# Antibody Fv designs against a bacterial DUF4304 domain-containing protein

Target sequence: MSDYTEEIHVVGNHLESLVAEWYELQGYFIRRNVKVGKRPRGGYECELDVVGFHPEQRSLVQIEPSLDAHTWTKREARYSKKFEAGRKYIPGLFPSMAIPEEAIDQIALFVYGGKSRDCIAGGRVILIRDFMEEIRAGIRDRRVARAAIPERFPLLRTLQFAAEYWERQEPR

Starting Fv, with heavy chain (HC) and light chain (LC) each numbered sequentially: VH: QVQLVESGPGRVKPSQTLSLTCTVSGDSISFPNTFWNWIRQPAGKELEWIGRINGNGIAKYNPSLKSRVTISVDRSKNEFSLTLNSVTAADTAVYFCGRSIGIRAIGYWGQGTLVTVSS VL: AIQMTQSPSTLSASVGDRVTITCRASQDISRWLAWYQQKPGKAPKLLIYDADKLRSGVPTRFSGSGSGTEFTLTISSLQPDDFASYYCQQYYDGLTFGRGTKVEIK

Predicted starting complex, target first:
Amino acid sequence: MSDYTEEIHVVGNHLESLVAEWYELQGYFIRRNVKVGKRPRGGYECELDVVGFHPEQRSLVQIEPSLDAHTWTKREARYSKKFEAGRKYIPGLFPSMAIPEEAIDQIALFVYGGKSRDCIAGGRVILIRDFMEEIRAGIRDRRVARAAIPERFPLLRTLQFAAEYWERQEPR
Amino acid sequence: QVQLVESGPGRVKPSQTLSLTCTVSGDSISFPNTFWNWIRQPAGKELEWIGRINGNGIAKYNPSLKSRVTISVDRSKNEFSLTLNSVTAADTAVYFCGRSIGIRAIGYWGQGTLVTVSS
Amino acid sequence: AIQMTQSPSTLSASVGDRVTITCRASQDISRWLAWYQQKPGKAPKLLIYDADKLRSGVPTRFSGSGSGTEFTLTISSLQPDDFASYYCQQYYDGLTFGRGTKVEIK
Repeated sequence: MSDYTEEIHVVGNHLESLVAEWYELQGYFIRRNVKVGKRPRGGYECELDVVGFHPEQRSLVQIEPSLDAHTWTKREARYSKKFEAGRKYIPGLFPSMAIPEEAIDQIALFVYGGKSRDCIAGGRVILIRDFMEEIRAGIRDRRVARAAIPERFPLLRTLQFAAEYWERQEPR
Repeated sequence: QVQLVESGPGRVKPSQTLSLTCTVSGDSISFPNTFWNWIRQPAGKELEWIGRINGNGIAKYNPSLKSRVTISVDRSKNEFSLTLNSVTAADTAVYFCGRSIGIRAIGYWGQGTLVTVSS
Repeated sequence: AIQMTQSPSTLSASVGDRVTITCRASQDISRWLAWYQQKPGKAPKLLIYDADKLRSGVPTRFSGSGSGTEFTLTISSLQPDDFASYYCQQYYDGLTFGRGTKVEIK
């Protein structure tokens, strides 16, 4: 029983890492596991999984990946807390930028789910299948020998190998 | 600074396909957090959201129009487009393009273009 | 789909009046509601987002309130530039607009 819990935690960390690599490849500066709302007695109101800033667009993203299989009602409660905290505290992480909260794209990424919703708690829902297709579309023309994904992105680099060598490739 | 300009034919015959293009300046259509929307408004009637797409091709459509509508992006031209099949007089409207961050409210709108469906 | 019921459909008012427009959702949409102003022949302009957040550059005489199923747009002292149509729009699930409220000179 405890082994399942340990394995689930490890998989969740890898999903956050994949999200972070994907957004960094696209030019975002990424912070992970951002604790916000420090209490006077210690502790924090919330922890935000992935927060990104794109310096050219001057925009913010918050991504909350999850391996849960909860009902949409339970997800709504959890993500309301996460996204409300994001809207409240993320602008303060970039005080000299004066970025309004309306410029924060909030994303719930789910691995498990039988039915699609496109919104939760003011954020957009992405299922893992659509997320992986987005990555595949963004890297499909990068040949391993000619346009290698940097070694600092080991998960994306592994996906680059899979795209090239597990799928049939046509010469370009 | 962000500007959106709709273009396309002002008249389409019934049963044919309506095609519109929105040209974007002052922002890149390629950023994944930005969604590009199509909205229409028949004369004297309510606004109707048609759908949205981002630069990576993630699209969502109004269920009432989904069977007839396609939205696409052209990253090289910084444009996105609307295709609406099998039009009728009920599709006569002013068509707007619009920009939102994620799924939030539409902060930037084009000026709109009138499309009339008639013989 | 989430239905948005807007009232009144038409409102006659004088400069300086306090104007209140109501929008009701067919289900709980939390605070995921925007208000737009539209003048004839023009595109809508975003005034209020997230029910009560004033967009930068919008005059402070505009305010929004509400959550759940009932929302209001208030203009505290109507100005000549405010004679227009006003639309609410939910973004809890897809996008749905209200039918609009035309604010006319009395």

All structures, and all gains, losses and neutral effects described here, are computational estimates rather than measurements.

## Design 1: HC F31Y/P32I/N56V

HC F31Y/P32I/N56V improved predicted binding over the starting Fv and became the current lead. HC P32 had touched target Q26 and made a backbone hydrogen bond to R124; isoleucine lost that bond but also reached W22 and Y23. In CDR-H2, HC V56 traded a hydrogen bond to target E134 for packing against E134, A137 and G138. HC Y31 kept the contacts with target H54 and Q57. Burying more nonpolar surface plausibly explained the joint gain.

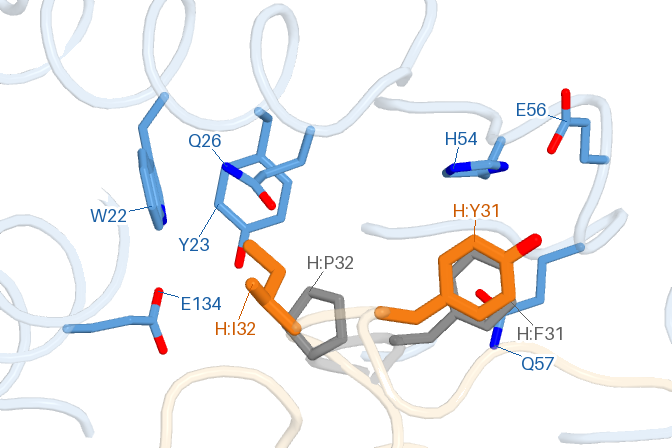
HC P32I and F31Y near target W22, Y23, Q26, H54 and Q57, with old side chains gray, new ones orange and target residues blue. Here and below, any dashes link polar atoms that lie close in one sampled model; the text goes by what most predictions agree on, which may be fewer bonds.

## Design 2: HC V56L and LC Y92D

Grafting HC V56L and LC Y92D onto the current lead left its predicted grip about the same, so neither was kept. Leucine retained valine's contacts and added target W22. In CDR-L3, aspartate gave up tyrosine's hydrogen bond to target R117 and only grazed D118 and C119. Either both changes mattered little or they offset each other.

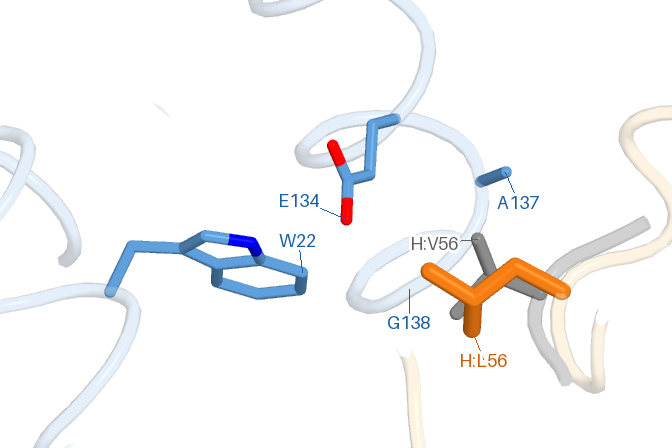
HC V56L beside target W22, E134, A137 and G138.

## Design 3: HC S100F and LC S30D

HC S100F with LC S30D was computed to bind better and became the current lead. The contacts at these positions did not explain why: HC position 100 had no lasting target contact before or after, and LC D30 sat unfavorably near another acid, target E76. The effect may have been indirect, since LC W32 and Y92 formed new contacts with target C119.

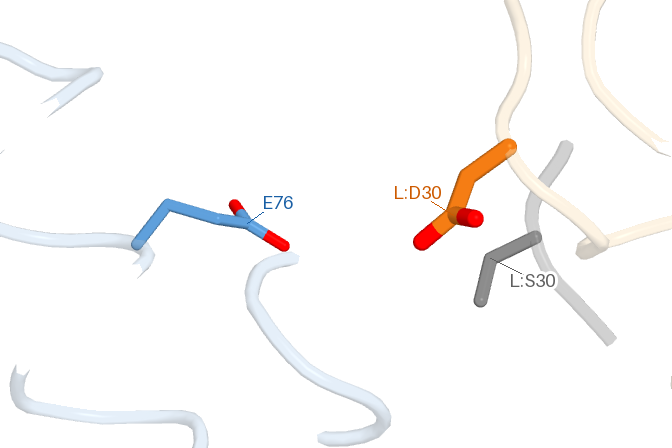
LC S30D near target E76.

## Design 4: HC Y31F/I32P/V56N

The model suggested that HC Y31F/I32P/V56N left affinity far lower than the current lead's. These replacements restored the starting residues. HC F31 still met target H54 and Q57, but HC P32 lost target W22 and Y23, and polar HC N56 only skimmed the surface valine had covered. This reinforced the case for nonpolar packing at HC 32 and 56, without separating their contributions.

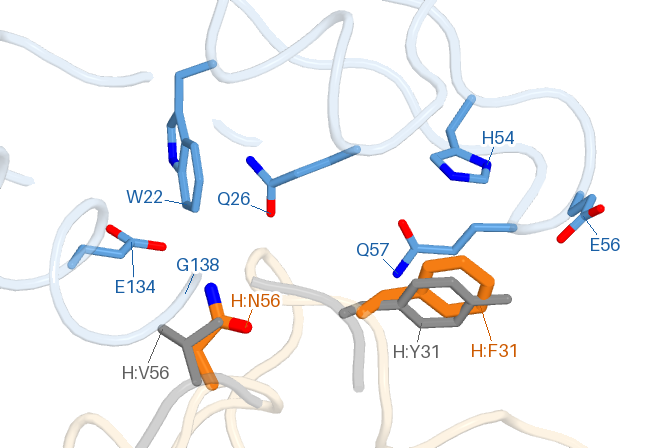
HC V56N and Y31F with target W22, H54, Q57, E134 and G138.

## Design 5: HC Y31F/I32P/N33S

Carrying HC Y31F/I32P/N33S, the modelled complex was much less stable than the current lead's. Proline again lost target W22 and Y23. HC N33 had hydrogen-bonded to target Y28 and Q57; the shorter serine kept the Y28 bond and touched D105, but both it and neighboring HC T34 lost their bonds to Q57. Keeping HC V56 was not enough to make up for these changes to CDR-H1.

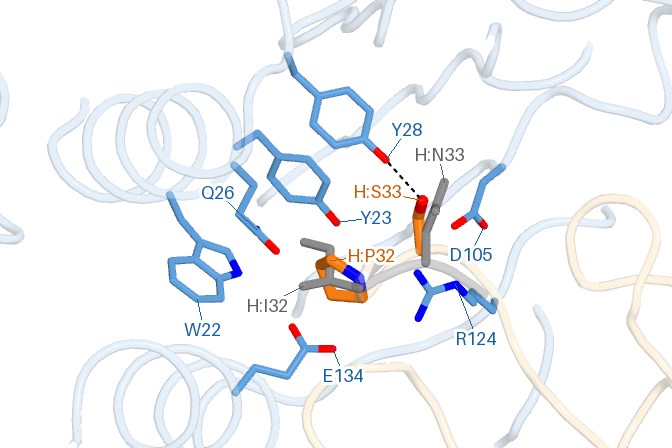
HC N33S and I32P among target W22, Y23, Y28, D105 and R124.

## Design 6: LC Y92F/D93N

In the calculations, LC Y92F/D93N boosted binding, and this design became the current lead. LC D93 had lain near the like-charged target D118. Neutral asparagine removed that repulsion, hydrogen-bonded to the backbone of target S116 and nestled against S116 and R117. LC F92 lost hydrogen bonds to target R117 and C119 but kept its R117 packing and backbone pairing with D118. Charge relief seemed the likeliest benefit, although neither replacement was tested alone.

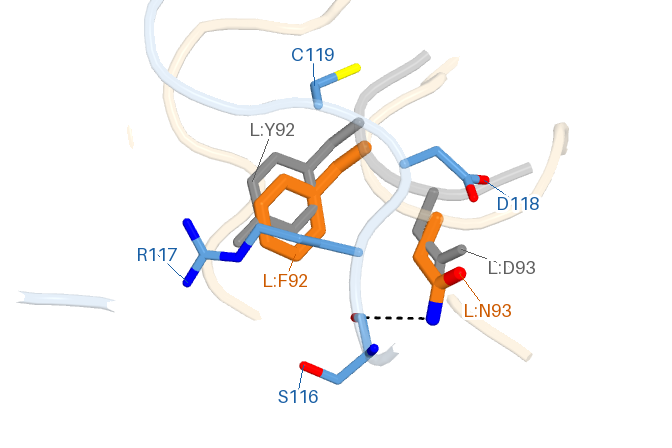
LC Y92F and D93N along target S116, R117, D118 and C119.

## Design 7: HC I32V and LC F92V

Adding HC I32V and LC F92V to the current lead loosened its predicted grip. HC V32, one carbon smaller, touched target W22, Q26 and E134 but no longer Y23. LC V92 made backbone hydrogen bonds to target D118 and C119 but lost the ring's contact with R117. The HC R104 salt bridge to target D118 also disappeared, so any of these losses could have contributed.

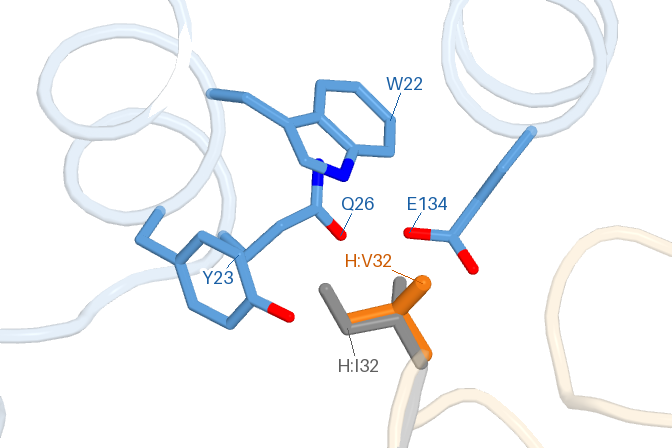
HC I32V beside target W22, Y23, Q26 and E134.

## Design 8: HC R104H and LC W32L/F92Y

HC R104H with LC W32L/F92Y came out worse than the current lead in predicted binding. Histidine, shorter and mostly uncharged, lost arginine's salt bridge to target D118. LC L32 kept only target C119 of the C119, A121 and G122 patch that tryptophan had covered. LC Y92 made little contact, and LC N93 lost its bond to target S116. The hold on this whole target loop seemed to slacken.

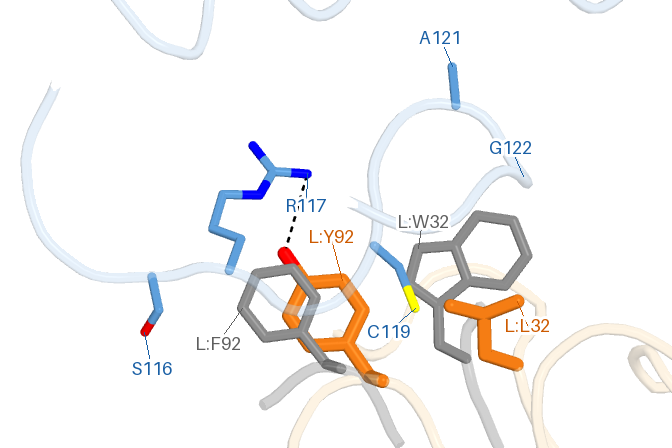
LC F92Y and W32L near target R117, C119, A121 and G122.

## Design 9: HC Y31G/V56L

The model suggested that HC Y31G/V56L left affinity about where it was, and the current lead stayed. Glycine lost target H54 and only brushed Q57, while leucine touched target E134 in place of A137 and kept W22 and G138. With design 2, this implied that HC 56 accepted either aliphatic residue and that the ring at HC 31 was dispensable.

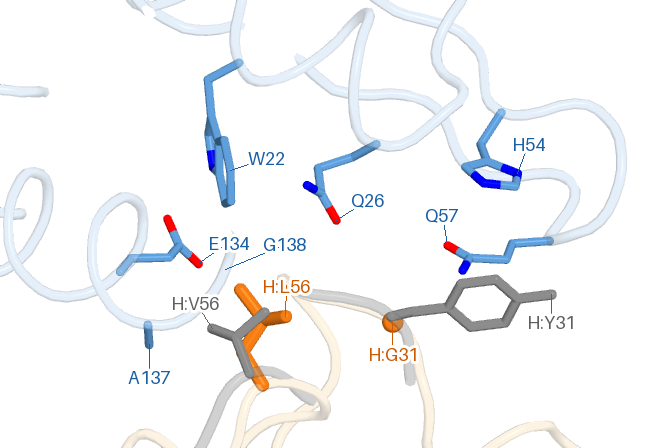
HC V56L and Y31G with target W22, H54, Q57, E134, A137 and G138.

## Design 10: HC Y31H/F35L

With HC Y31H/F35L, the computed complex was less stable than the current lead's. Histidine gained a hydrogen bond to target Q57 but lost H54. Leucine still lay against target R124, although without an aromatic face for the arginine's positive charge. The binder also shifted on the target, and HC K60 lost its salt bridge to target D130.

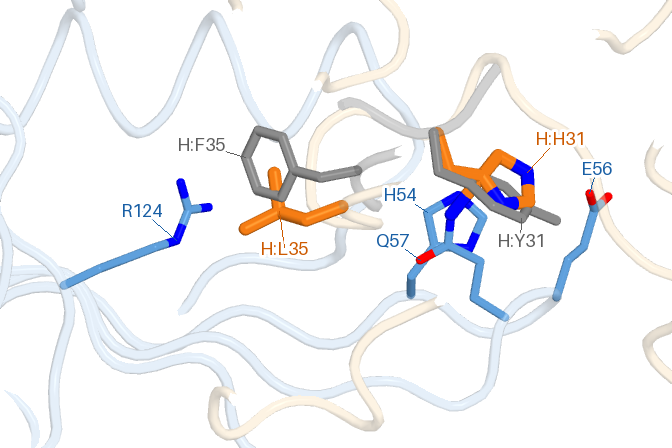
HC Y31H and F35L near target H54, E56, Q57 and R124.

## Design 11: HC I58R/R104K

By the calculations, HC I58R/R104K was roughly neutral, and it was not carried forward. HC R58 lost isoleucine's contact with target A137, kept E133 and E134, and formed a salt bridge to D130. HC K104 preserved the salt bridge to target D118. Unlike the histidine in design 8, lysine retained a full positive charge, which may have been what this position needed.

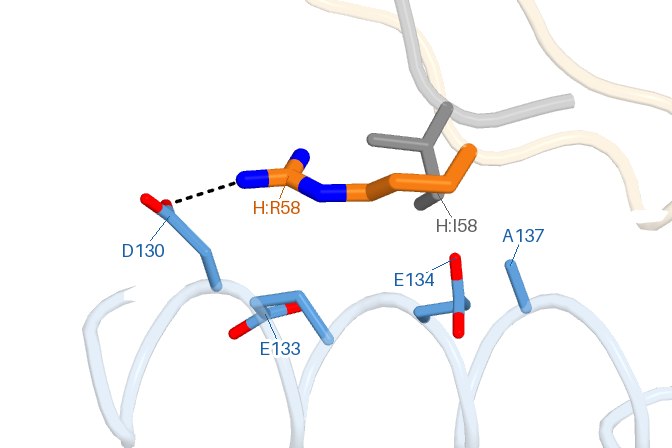
HC I58R beside target D130, E133, E134 and A137.

## Design 12: HC T34L and LC W32A

Placing HC T34L and LC W32A on the current lead left its modelled grip essentially unchanged, so the lead stood. Leucine lost threonine's hydrogen bond to target Q57, and alanine gave up nearly all of tryptophan's coverage of target C119, A121 and G122. A new salt bridge from LC D30 to target R117 may have compensated. The result argued against blaming design 8 simply on losing tryptophan.

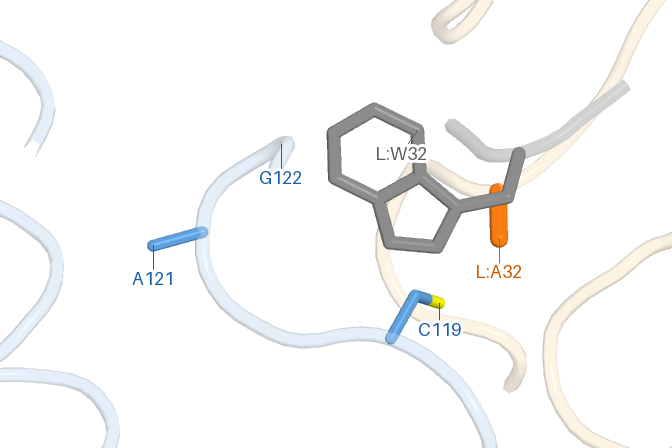
LC W32A facing target C119, A121 and G122.

## Design 13: HC Y31H/F35I

HC Y31H/F35I was predicted to bind less well than the current lead. Histidine again touched target Q57 without H54, and isoleucine, like leucine, still reached target R124. Because glycine had been tolerated at HC 31, losing the HC F35 ring was the more likely cause. Both designs that removed this ring included HC H31, however, so a penalty from histidine remained possible.

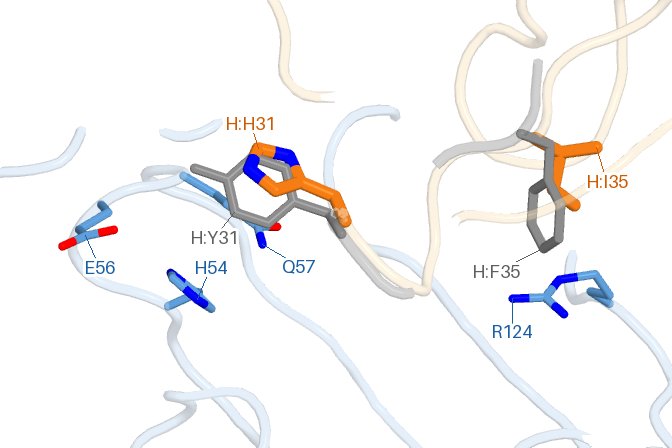
HC Y31H and F35I near target H54, E56, Q57 and R124.

## Design 14: HC N33S and LC W32R/N93D

The model put affinity with HC N33S and LC W32R/N93D far below the current lead's. In the lead, HC N33 hydrogen-bonded to target Y23, D105 and R124; serine made none of those bonds. LC D93 lost the bond to target S116 and restored the repulsion with D118, while LC R32 kept target C119 and G122 but lost A121. The lost hydrogen bonds and the like charges probably both hurt.

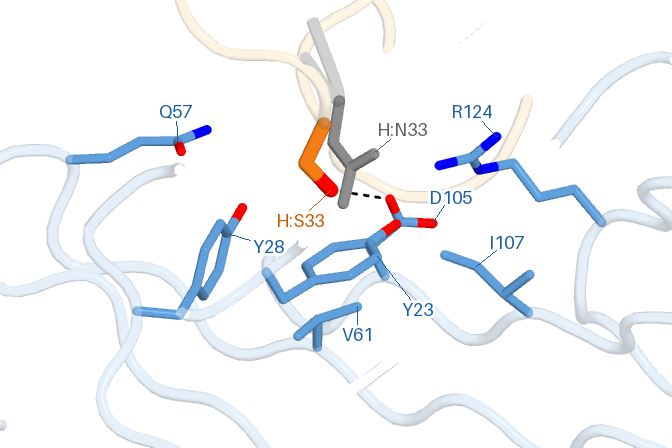
HC N33S among target Y23, Y28, Q57, D105 and R124.

## Design 15: HC Y31G and LC N93F

Carrying HC Y31G and LC N93F, the predicted complex was about as stable as the current lead's, and neither was adopted. Glycine again left little contact with the target. Phenylalanine gave up the hydrogen bond to target S116 but spread across K115 through D118. Avoiding a negative charge at LC 93 may therefore have mattered more than that particular bond.

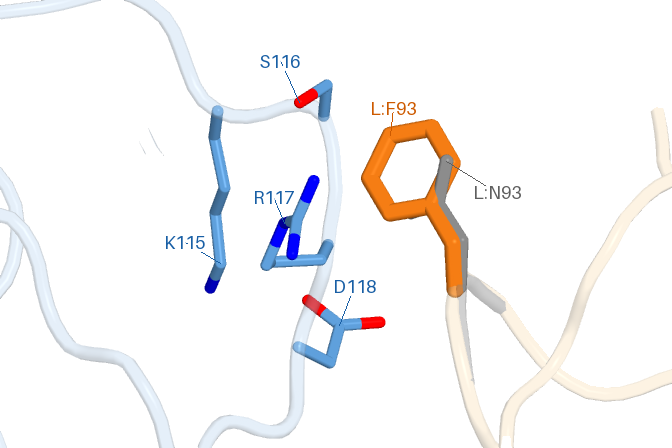
LC N93F along target K115, S116, R117 and D118.

## Design 16: HC Y31N/I32T

In the calculations, HC Y31N/I32T severely compromised binding relative to the current lead. Asparagine only grazed target Q57, much as the tolerated glycine had, which cast suspicion on HC 32. Threonine there made a backbone hydrogen bond to target R124 but lost the packing against W22, Y23 and Q26. A small polar side chain seemed poorly suited to this partly aromatic surface, and CDR-H2 lost contacts as well.

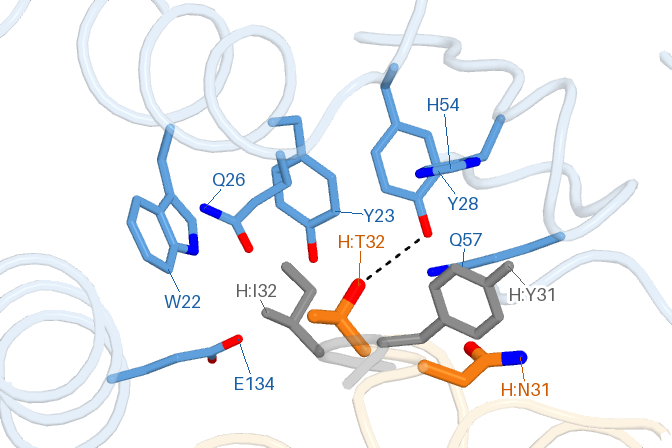
HC I32T and Y31N with target W22, Y23, Q26, H54 and Q57.

## The best design and what the target wants

Design 6 was the best overall, with a confidently modelled interface and far better predicted binding than the starting Fv. It carried HC F31Y/P32I/N56V/S100F and LC S30D/Y92F/D93N.

Final sequence: VH: QVQLVESGPGRVKPSQTLSLTCTVSGDSISYINTFWNWIRQPAGKELEWIGRINGVGIAKYNPSLKSRVTISVDRSKNEFSLTLNSVTAADTAVYFCGRFIGIRAIGYWGQGTLVTVSS VL: AIQMTQSPSTLSASVGDRVTITCRASQDIDRWLAWYQQKPGKAPKLLIYDADKLRSGVPTRFSGSGSGTEFTLTISSLQPDDFASYYCQQYFNGLTFGRGTKVEIK

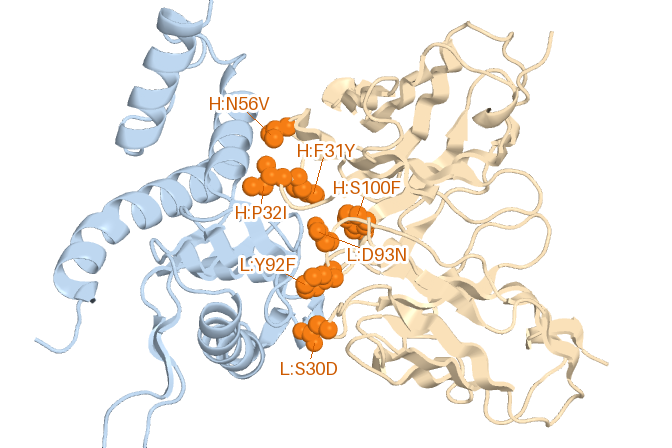
The final complex, with the target pale blue, the binder pale orange and side chains that differ from the start as orange spheres.

The predictions favored a heavy chain that combined nonpolar packing with well-placed hydrogen bonds. The clearest pattern, though always seen alongside other replacements, was isoleucine at HC 32 against target W22, Y23 and Q26. They also favored asparagine at HC 33 for target Y23, D105 and R124, probably an aromatic ring at HC 35 against R124, and valine or leucine at HC 56 near W22 and G138.

Along target S116 to C119, the predictions favored arginine or lysine at HC 104 to pair with D118, phenylalanine at LC 92 against R117, and an uncharged residue at LC 93. HC F100 and LC D30 belonged in the best design without a clear explanation, while HC 31, 34 and 58 and LC 32 each tolerated a substantial change.

The choices to avoid, by these predictions, were proline, threonine or valine at HC 32, serine at HC 33, asparagine at HC 56, histidine at HC 104, and an acid at LC 93 beside target D118.